Student: The target is arsenate reductase, with this sequence: MLEVYLGNNTNTNQDLLTILTTYGVAYRCTKACEVNREIILSLFAKTTDCFELLSPRFLRFKSQYSISLNEMIQLILQKPDQNLRLPLIVCQNHVYPAIGLDEVRTFLPRQVKEELFQASLMKQVTG

The starting design is a 76-residue minibinder: QRFTFEDQRALLEEFFGEDMSDEEVLAFMFNFRGYLDRRGIELTEEAFIDVLREIRERRREGEPVVAAIEEYFREN

Structure prediction before any mutation:
Amino acid sequence: MLEVYLGNNTNTNQDLLTILTTYGVAYRCTKACEVNREIILSLFAKTTDCFELLSPRFLRFKSQYSISLNEMIQLILQKPDQNLRLPLIVCQNHVYPAIGLDEVRTFLPRQVKEELFQASLMKQVTG
Amino acid sequence: QRFTFEDQRALLEEFFGEDMSDEEVLAFMFNFRGYLDRRGIELTEEAFIDVLREIRERRREGEPVVAAIEEYFREN
Repeated sequence: MLEVYLGNNTNTNQDLLTILTTYGVAYRCTKACEVNREIILSLFAKTTDCFELLSPRFLRFKSQYSISLNEMIQLILQKPDQNLRLPLIVCQNHVYPAIGLDEVRTFLPRQVKEELFQASLMKQVTG
Repeated sequence: QRFTFEDQRALLEEFFGEDMSDEEVLAFMFNFRGYLDRRGIELTEEAFIDVLREIRERRREGEPVVAAIEEYFREN
């Protein structure tokens, strides 16, 4: 089961979830406004590079200071939709930030990905 | 993925001979990442180990590990 942390773009969120639903991938969603301290700690524990989960704008602001983890979390929680690279997916203890529609397809079952590849080939041949 | 959170915890605990909580490991990882960013150093296992060696070398006899870590990143 995928854990999906949604961004602010409603159309992108819907397109992403539609792909998962259409191809039978189990998932659960968390909205940006539901992000809390425990979620941030959990996400950081699932990445080698915690800065990979943070927006470039937030990193430029933060890079000028040595601040505590607690201060960082408080800053992130002021605007998690802007400070985290959303949408992101958690799968098997790995975090995949800034997931677009192309990237979400990597989470589909192999058989589904094969079927989509074959369909793409048929479209190129007929089109 | 190589060099996971658990890999980093294991290295920290090995270098300092003490168990570390999840929050203590995360605080280290976070401070270490900021340290690299300020210096333009690439995130690598080698850089991680180099910092651990420096902290261990500077740690005073009887100084708590967390205090030595905090002092290092405050100064660097």

Tutor: All structures and binding effects here are predictions rather than measurements, so they may be mistaken.

Student: What does R33Y do to the binder?

Tutor: Computed binding goes down sharply. R33, in the binder's second helix, lies against target D49, C50 and F51 and forms a salt bridge with D49. With tyrosine, the binder has no reliable placement on the target. A neutral ring cannot pair charges with aspartate, which is a likely cause.

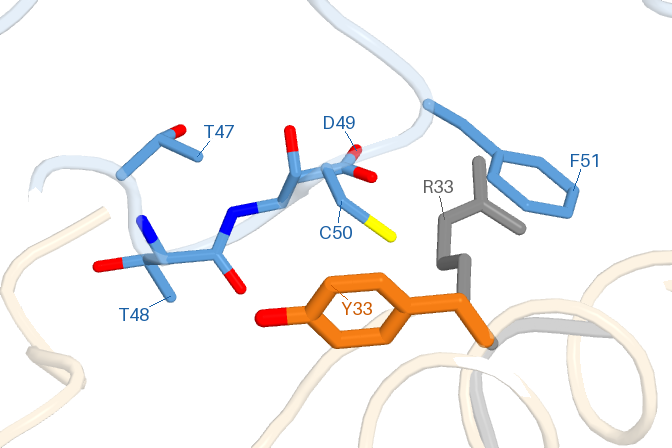
R33Y overlaid on the earlier pose, with the old side chain gray, the new one orange and target residues, including D49, C50 and F51, blue. Each close-up shows one of several predicted models, with close polar atoms joined by dashes; the text goes by what most predictions agree on, which may be fewer bonds.

Student: How about R2I/F30R?

Tutor: This variant comes out far behind the start in the prediction. Binder R2, in the opening loop, only grazes target T48, whereas F30, in the second helix, nestles against target C50, F51, K62, L69 and M72. The new complex is too uncertain to interpret. Putting a charge into that mostly nonpolar patch is the likelier problem, though the replacements are not separated.

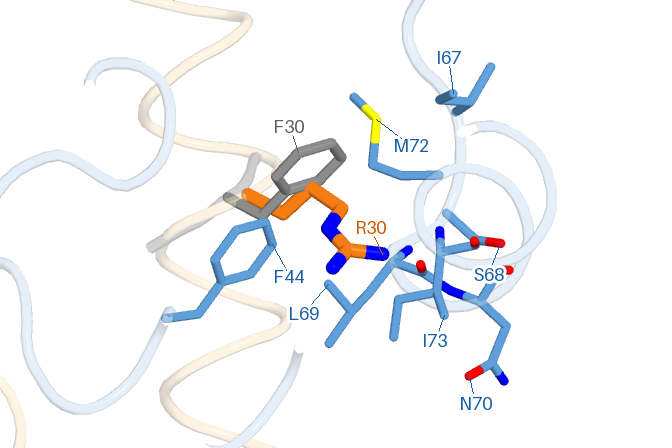
F30R overlaid on the earlier pose, near target F44, L69 and M72.

Student: What happens with F3W/F30V?

Tutor: Computed binding stays about level, so the start remains the running best. Either ring at binder loop position 3 just brushes target T48. V30 keeps target L69 and M72, gives up the other packing and makes a backbone hydrogen bond to target K62, while neighboring contacts shift. This suggests that a smaller nonpolar residue is tolerable at 30, at least alongside W3.

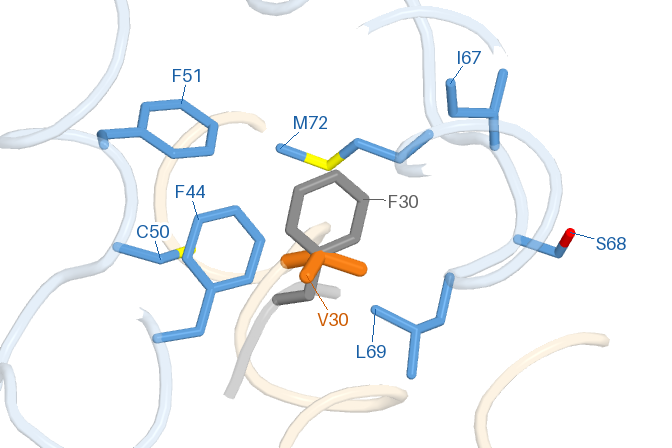
F30V with target F51, L69 and M72.

Student: And R33M/F73Y?

Tutor: The pair is computed to be strongly unfavorable, and no dependable bound arrangement emerges. Binder F73, in the fourth helix, has no consistent target contact to lose. Methionine is long and flexible like arginine but uncharged, so suspicion falls mainly on losing the salt bridge to target D49.

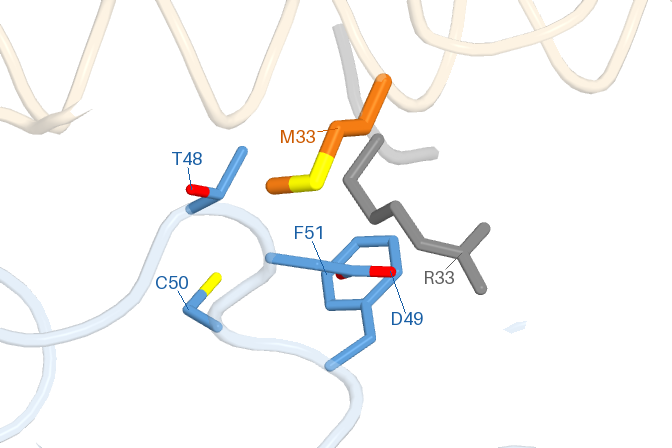
R33M beside target D49, C50 and F51.

Student: What does G34L do?

Tutor: Computed binding goes up, and this variant becomes the running best. Glycine, in the binder's second helix, hardly reaches target F51 and K62, while leucine rests against the F51 ring. The gain plausibly comes from covering that nonpolar surface. Leucine also favors a helix more than glycine does, which may contribute.

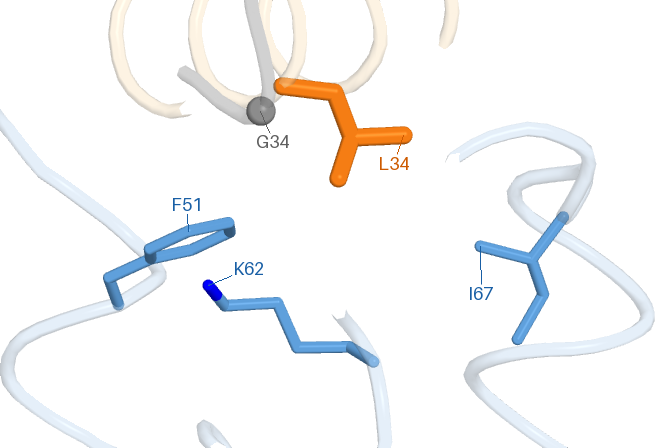
G34L with target F51, K62 and I67.

Student: What about R33Y with L34 in place?

Tutor: It falls far behind the running best in the prediction. Arginine still supplies packing against target D49, C50 and F51, plus the salt bridge, and tyrosine again leaves the binder's placement uncertain. The neighboring leucine apparently cannot make up for that loss.

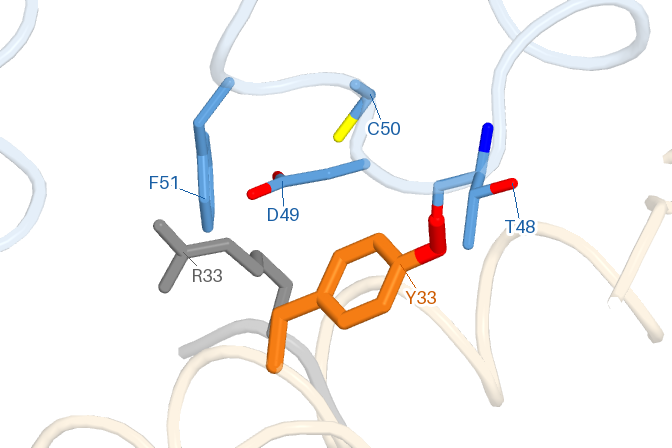
R33Y near target T48, D49, C50 and F51.

Student: How does F3Y/E23K fare?

Tutor: Computed binding goes down. Binder E23, in the second helix, forms a salt bridge with target R37, and lysine turns that pairing into two positive charges close together. Binder Y3 sits more fully against target T48 than phenylalanine does, while binder Q1 loses target H94. Repulsion is the natural explanation, but F3Y could share the blame.

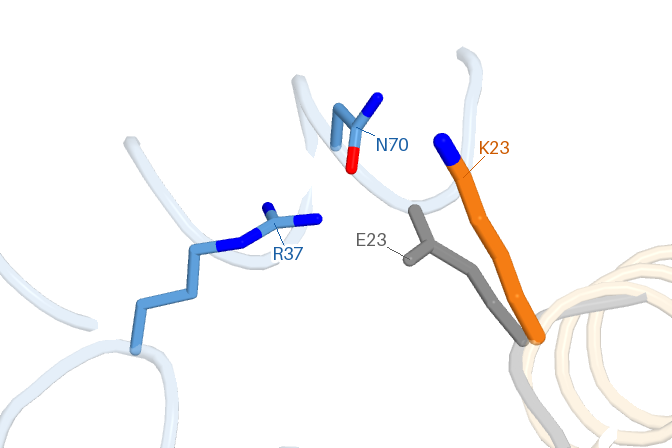
E23K with target R37 and N70.

Student: And F3Y/A27W?

Tutor: That combination is computed to be unfavorable. Binder Y3 again settles against target T48, and binder Q8 gains contact there too. At position 27 in the second helix, tryptophan only skims target L69, just as alanine does. These contacts do not explain the decline, but they show that touching more of the target need not improve a design.

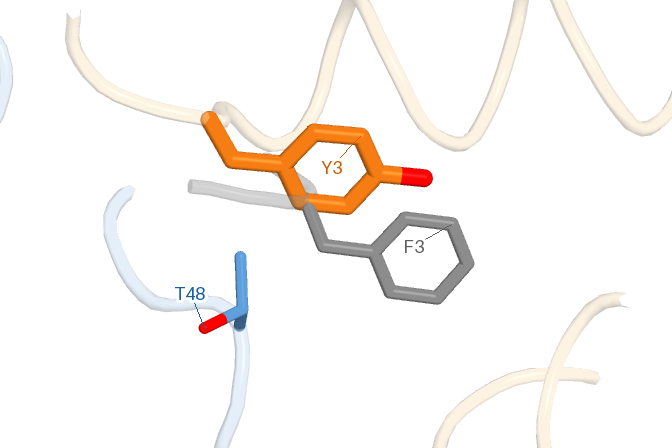
F3Y beside target T48.

Student: What comes of R33K?

Tutor: It comes out behind in the prediction, though by less than the tyrosine variants. Lysine keeps the salt bridge to target D49 and the packing with D49 and F51, but loses target C50. Elsewhere, binder F30 gains target F51 and binder Q1 loses target H94. Positive charge seems to do part of the job, with arginine's broad, flat tip perhaps offering a better fit and better hydrogen bonding.

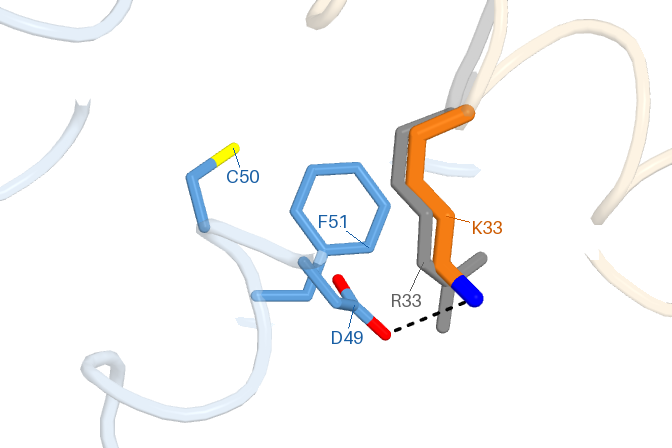
R33K with target D49, C50 and F51.

Student: What about R2P/R33Q?

Tutor: Computed binding drops steeply, with no trustworthy placement for the binder. In the running best, R2 makes a backbone hydrogen bond to target T48 and R33 pairs with target D49. Glutamine can form hydrogen bonds but lacks the charge, so the result fits the other neutral replacements at 33. This variant alone cannot tell us what proline contributes.

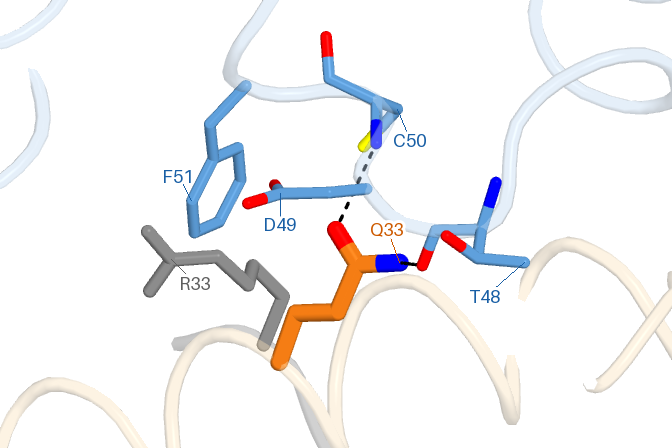
R33Q near target D49, C50 and F51.

Student: How does R2P/F3L do?

Tutor: It comes out ahead in the prediction, and both replacements join L34 in the running best. Binder P2 leans against target T48 in place of the old backbone hydrogen bond. L3 has only the glancing contact with T48 that phenylalanine has, and binder Q1 loses target H94. Proline may stiffen the loop in a useful shape, although neither replacement can take sole credit. The result also points toward R33Q as the trouble in the previous variant.

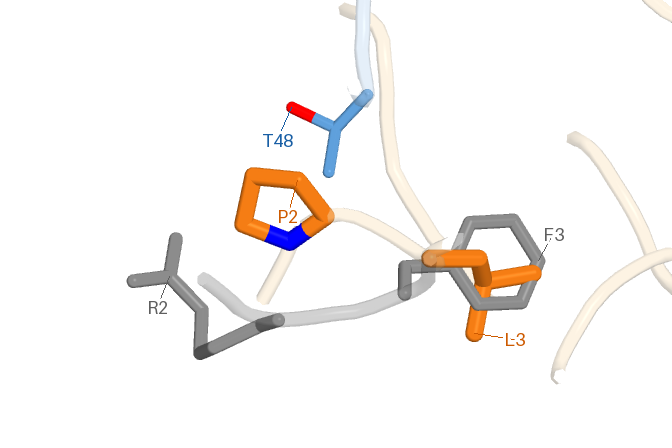
R2P/F3L beside target T48, with the old binder overlaid on the new pose.

Student: What does R33N do here?

Tutor: It is computed to be highly unfavorable. Arginine's contacts with target D49, C50 and F51 give way to a complex that cannot be modelled with confidence. Asparagine is both neutral and much shorter, so it probably sacrifices reach along with the charge pairing.

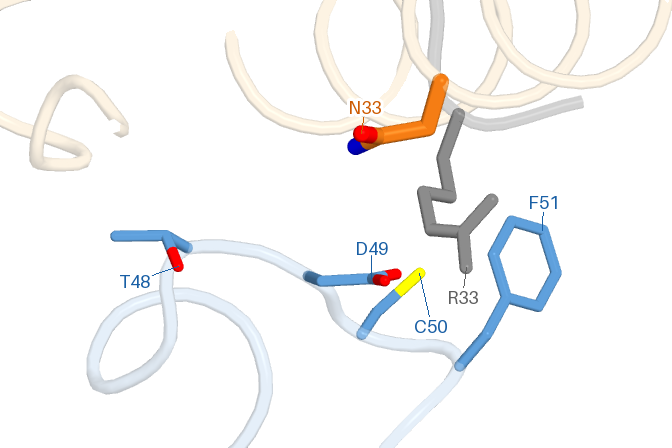
R33N with target T48, D49, C50 and F51.

Student: And S21T/R33N?

Tutor: Computed binding goes down a long way. Binder loop position 21 makes no lasting target contact as serine or threonine. This time the interface can be read: N33 still touches target D49 and F51, but the salt bridge is gone. Binder D37 also loses target F51 and binder L43 loses target D49, although binder F30 gains F51. Arginine may therefore help hold its neighbors against the target.

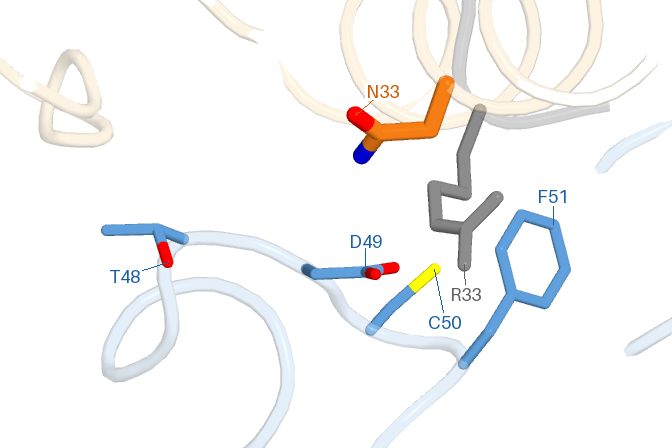
R33N beside target D49 and F51.

Student: What happens with A27E/R33N?

Tutor: The prediction puts it far behind, without a settled binding position. Binder A27 has only slight contact with target L69, and glutamate would bring a charge near that nonpolar residue. Since R33N alone causes a large drop, presumably through losing its salt bridge to target D49, this says little about A27E.

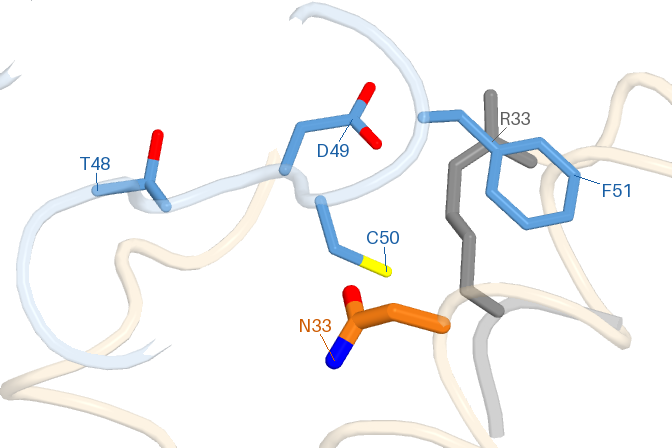
R33N overlaid on the earlier pose, near target D49, C50 and F51.

Student: How about M20F?

Tutor: Computed binding is essentially unchanged, and the replacement is not carried forward. Neither side chain at this binder loop position engages the target consistently, which fits the result. A hydrogen bond from binder R38 to the backbone of target Y65 disappears at no evident cost.

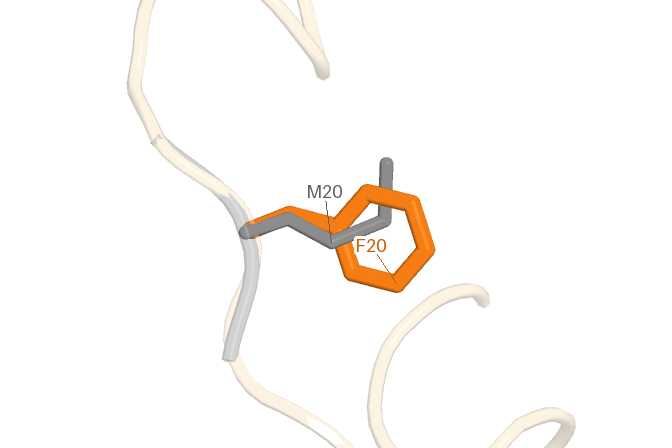
M20F, with no target residue near enough to be drawn.

Student: What does Q8S/E57R do?

Tutor: It is computed to be favorable and becomes the running best. Binder Q8, in the first helix, grazes target T48, while serine has no stable contact. Position 57, in the third helix, has none before or after, and binder R33 loses its packing with target C50. The contacts do not account for the gain. An effect on the binder's overall charge or its own fold is possible, but speculative.

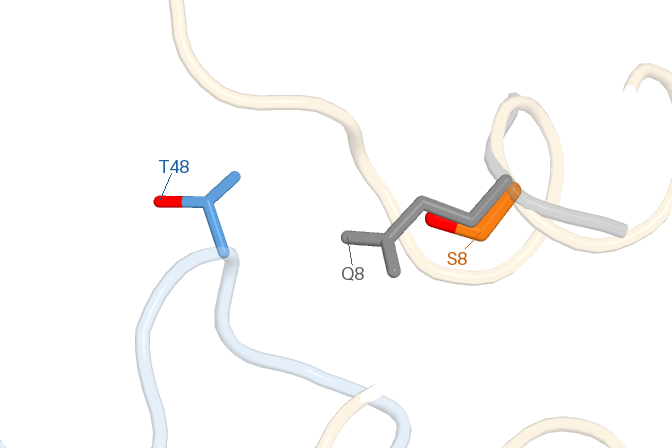
Q8S near target T48.

Student: And S8Q/L34A?

Tutor: Computed binding goes down, so S8 and L34 stay. Restored binder Q8 brushes target T48 again, and alanine at 34 scarcely reaches the target F51 ring that leucine covers. Binder F30 gains target F51 and binder R33 regains target C50, without rescuing the variant. Losing leucine's packing would agree with the G34L result, though reversing Q8S may also matter.

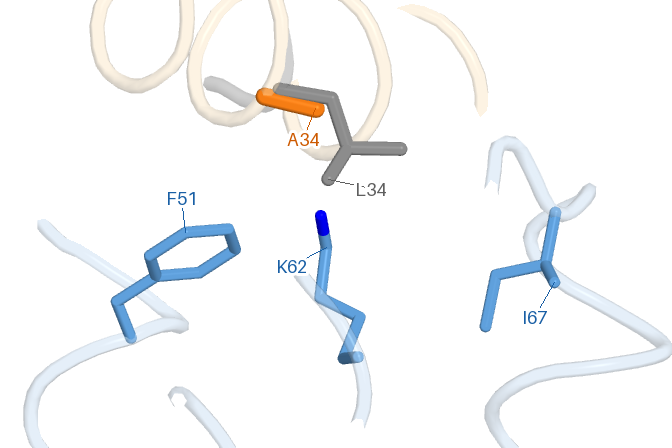
L34A with target F51, K62 and I67.

Student: Which design is best overall?

Tutor: The one carrying R2P/F3L/Q8S/G34L/E57R. It comes out far ahead of the start in the prediction, and its interface is modelled with confidence. Its sequence is: QPLTFEDSRALLEEFFGEDMSDEEVLAFMFNFRLYLDRRGIELTEEAFIDVLREIRRRRREGEPVVAAIEEYFREN

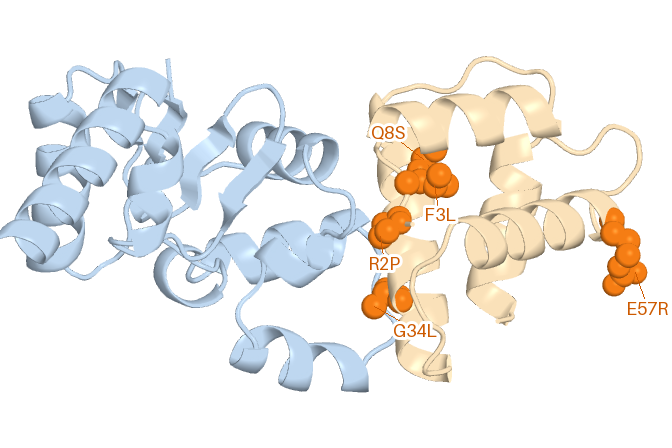
The whole final complex, with the target pale blue, the binder pale orange and side chains that differ from the start as orange spheres.

Student: So what does this target want from a binder?

Tutor: The predictions favor an interface built around the binder's second helix. The clearest preference is arginine at 33, pairing with target D49 and lying against target F51. Next to it, leucine at 34 covers F51 and is the one improvement shown by a replacement on its own. Binder D37 and L43 add contacts with target F51 and D49, respectively.

Nonpolar side chains appear to suit the adjoining surface. Binder F30 meets target I67, S68, L69 and M72, with valine tolerated in one paired variant. Binder L26 meets target L41, F44 and A45, and binder F5 also meets A45, though neither position is varied. An acidic residue at binder 23 complements target R37, and binder P2 rests against target T48. R2P/F3L and Q8S/E57R are supported only as pairs.

Above all, the predictions argue against a neutral residue at binder 33, where even lysine falls short. With less certainty, because those replacements come in pairs, they also disfavor a positive charge at 23 or 30 and shrinking the leucine at 34.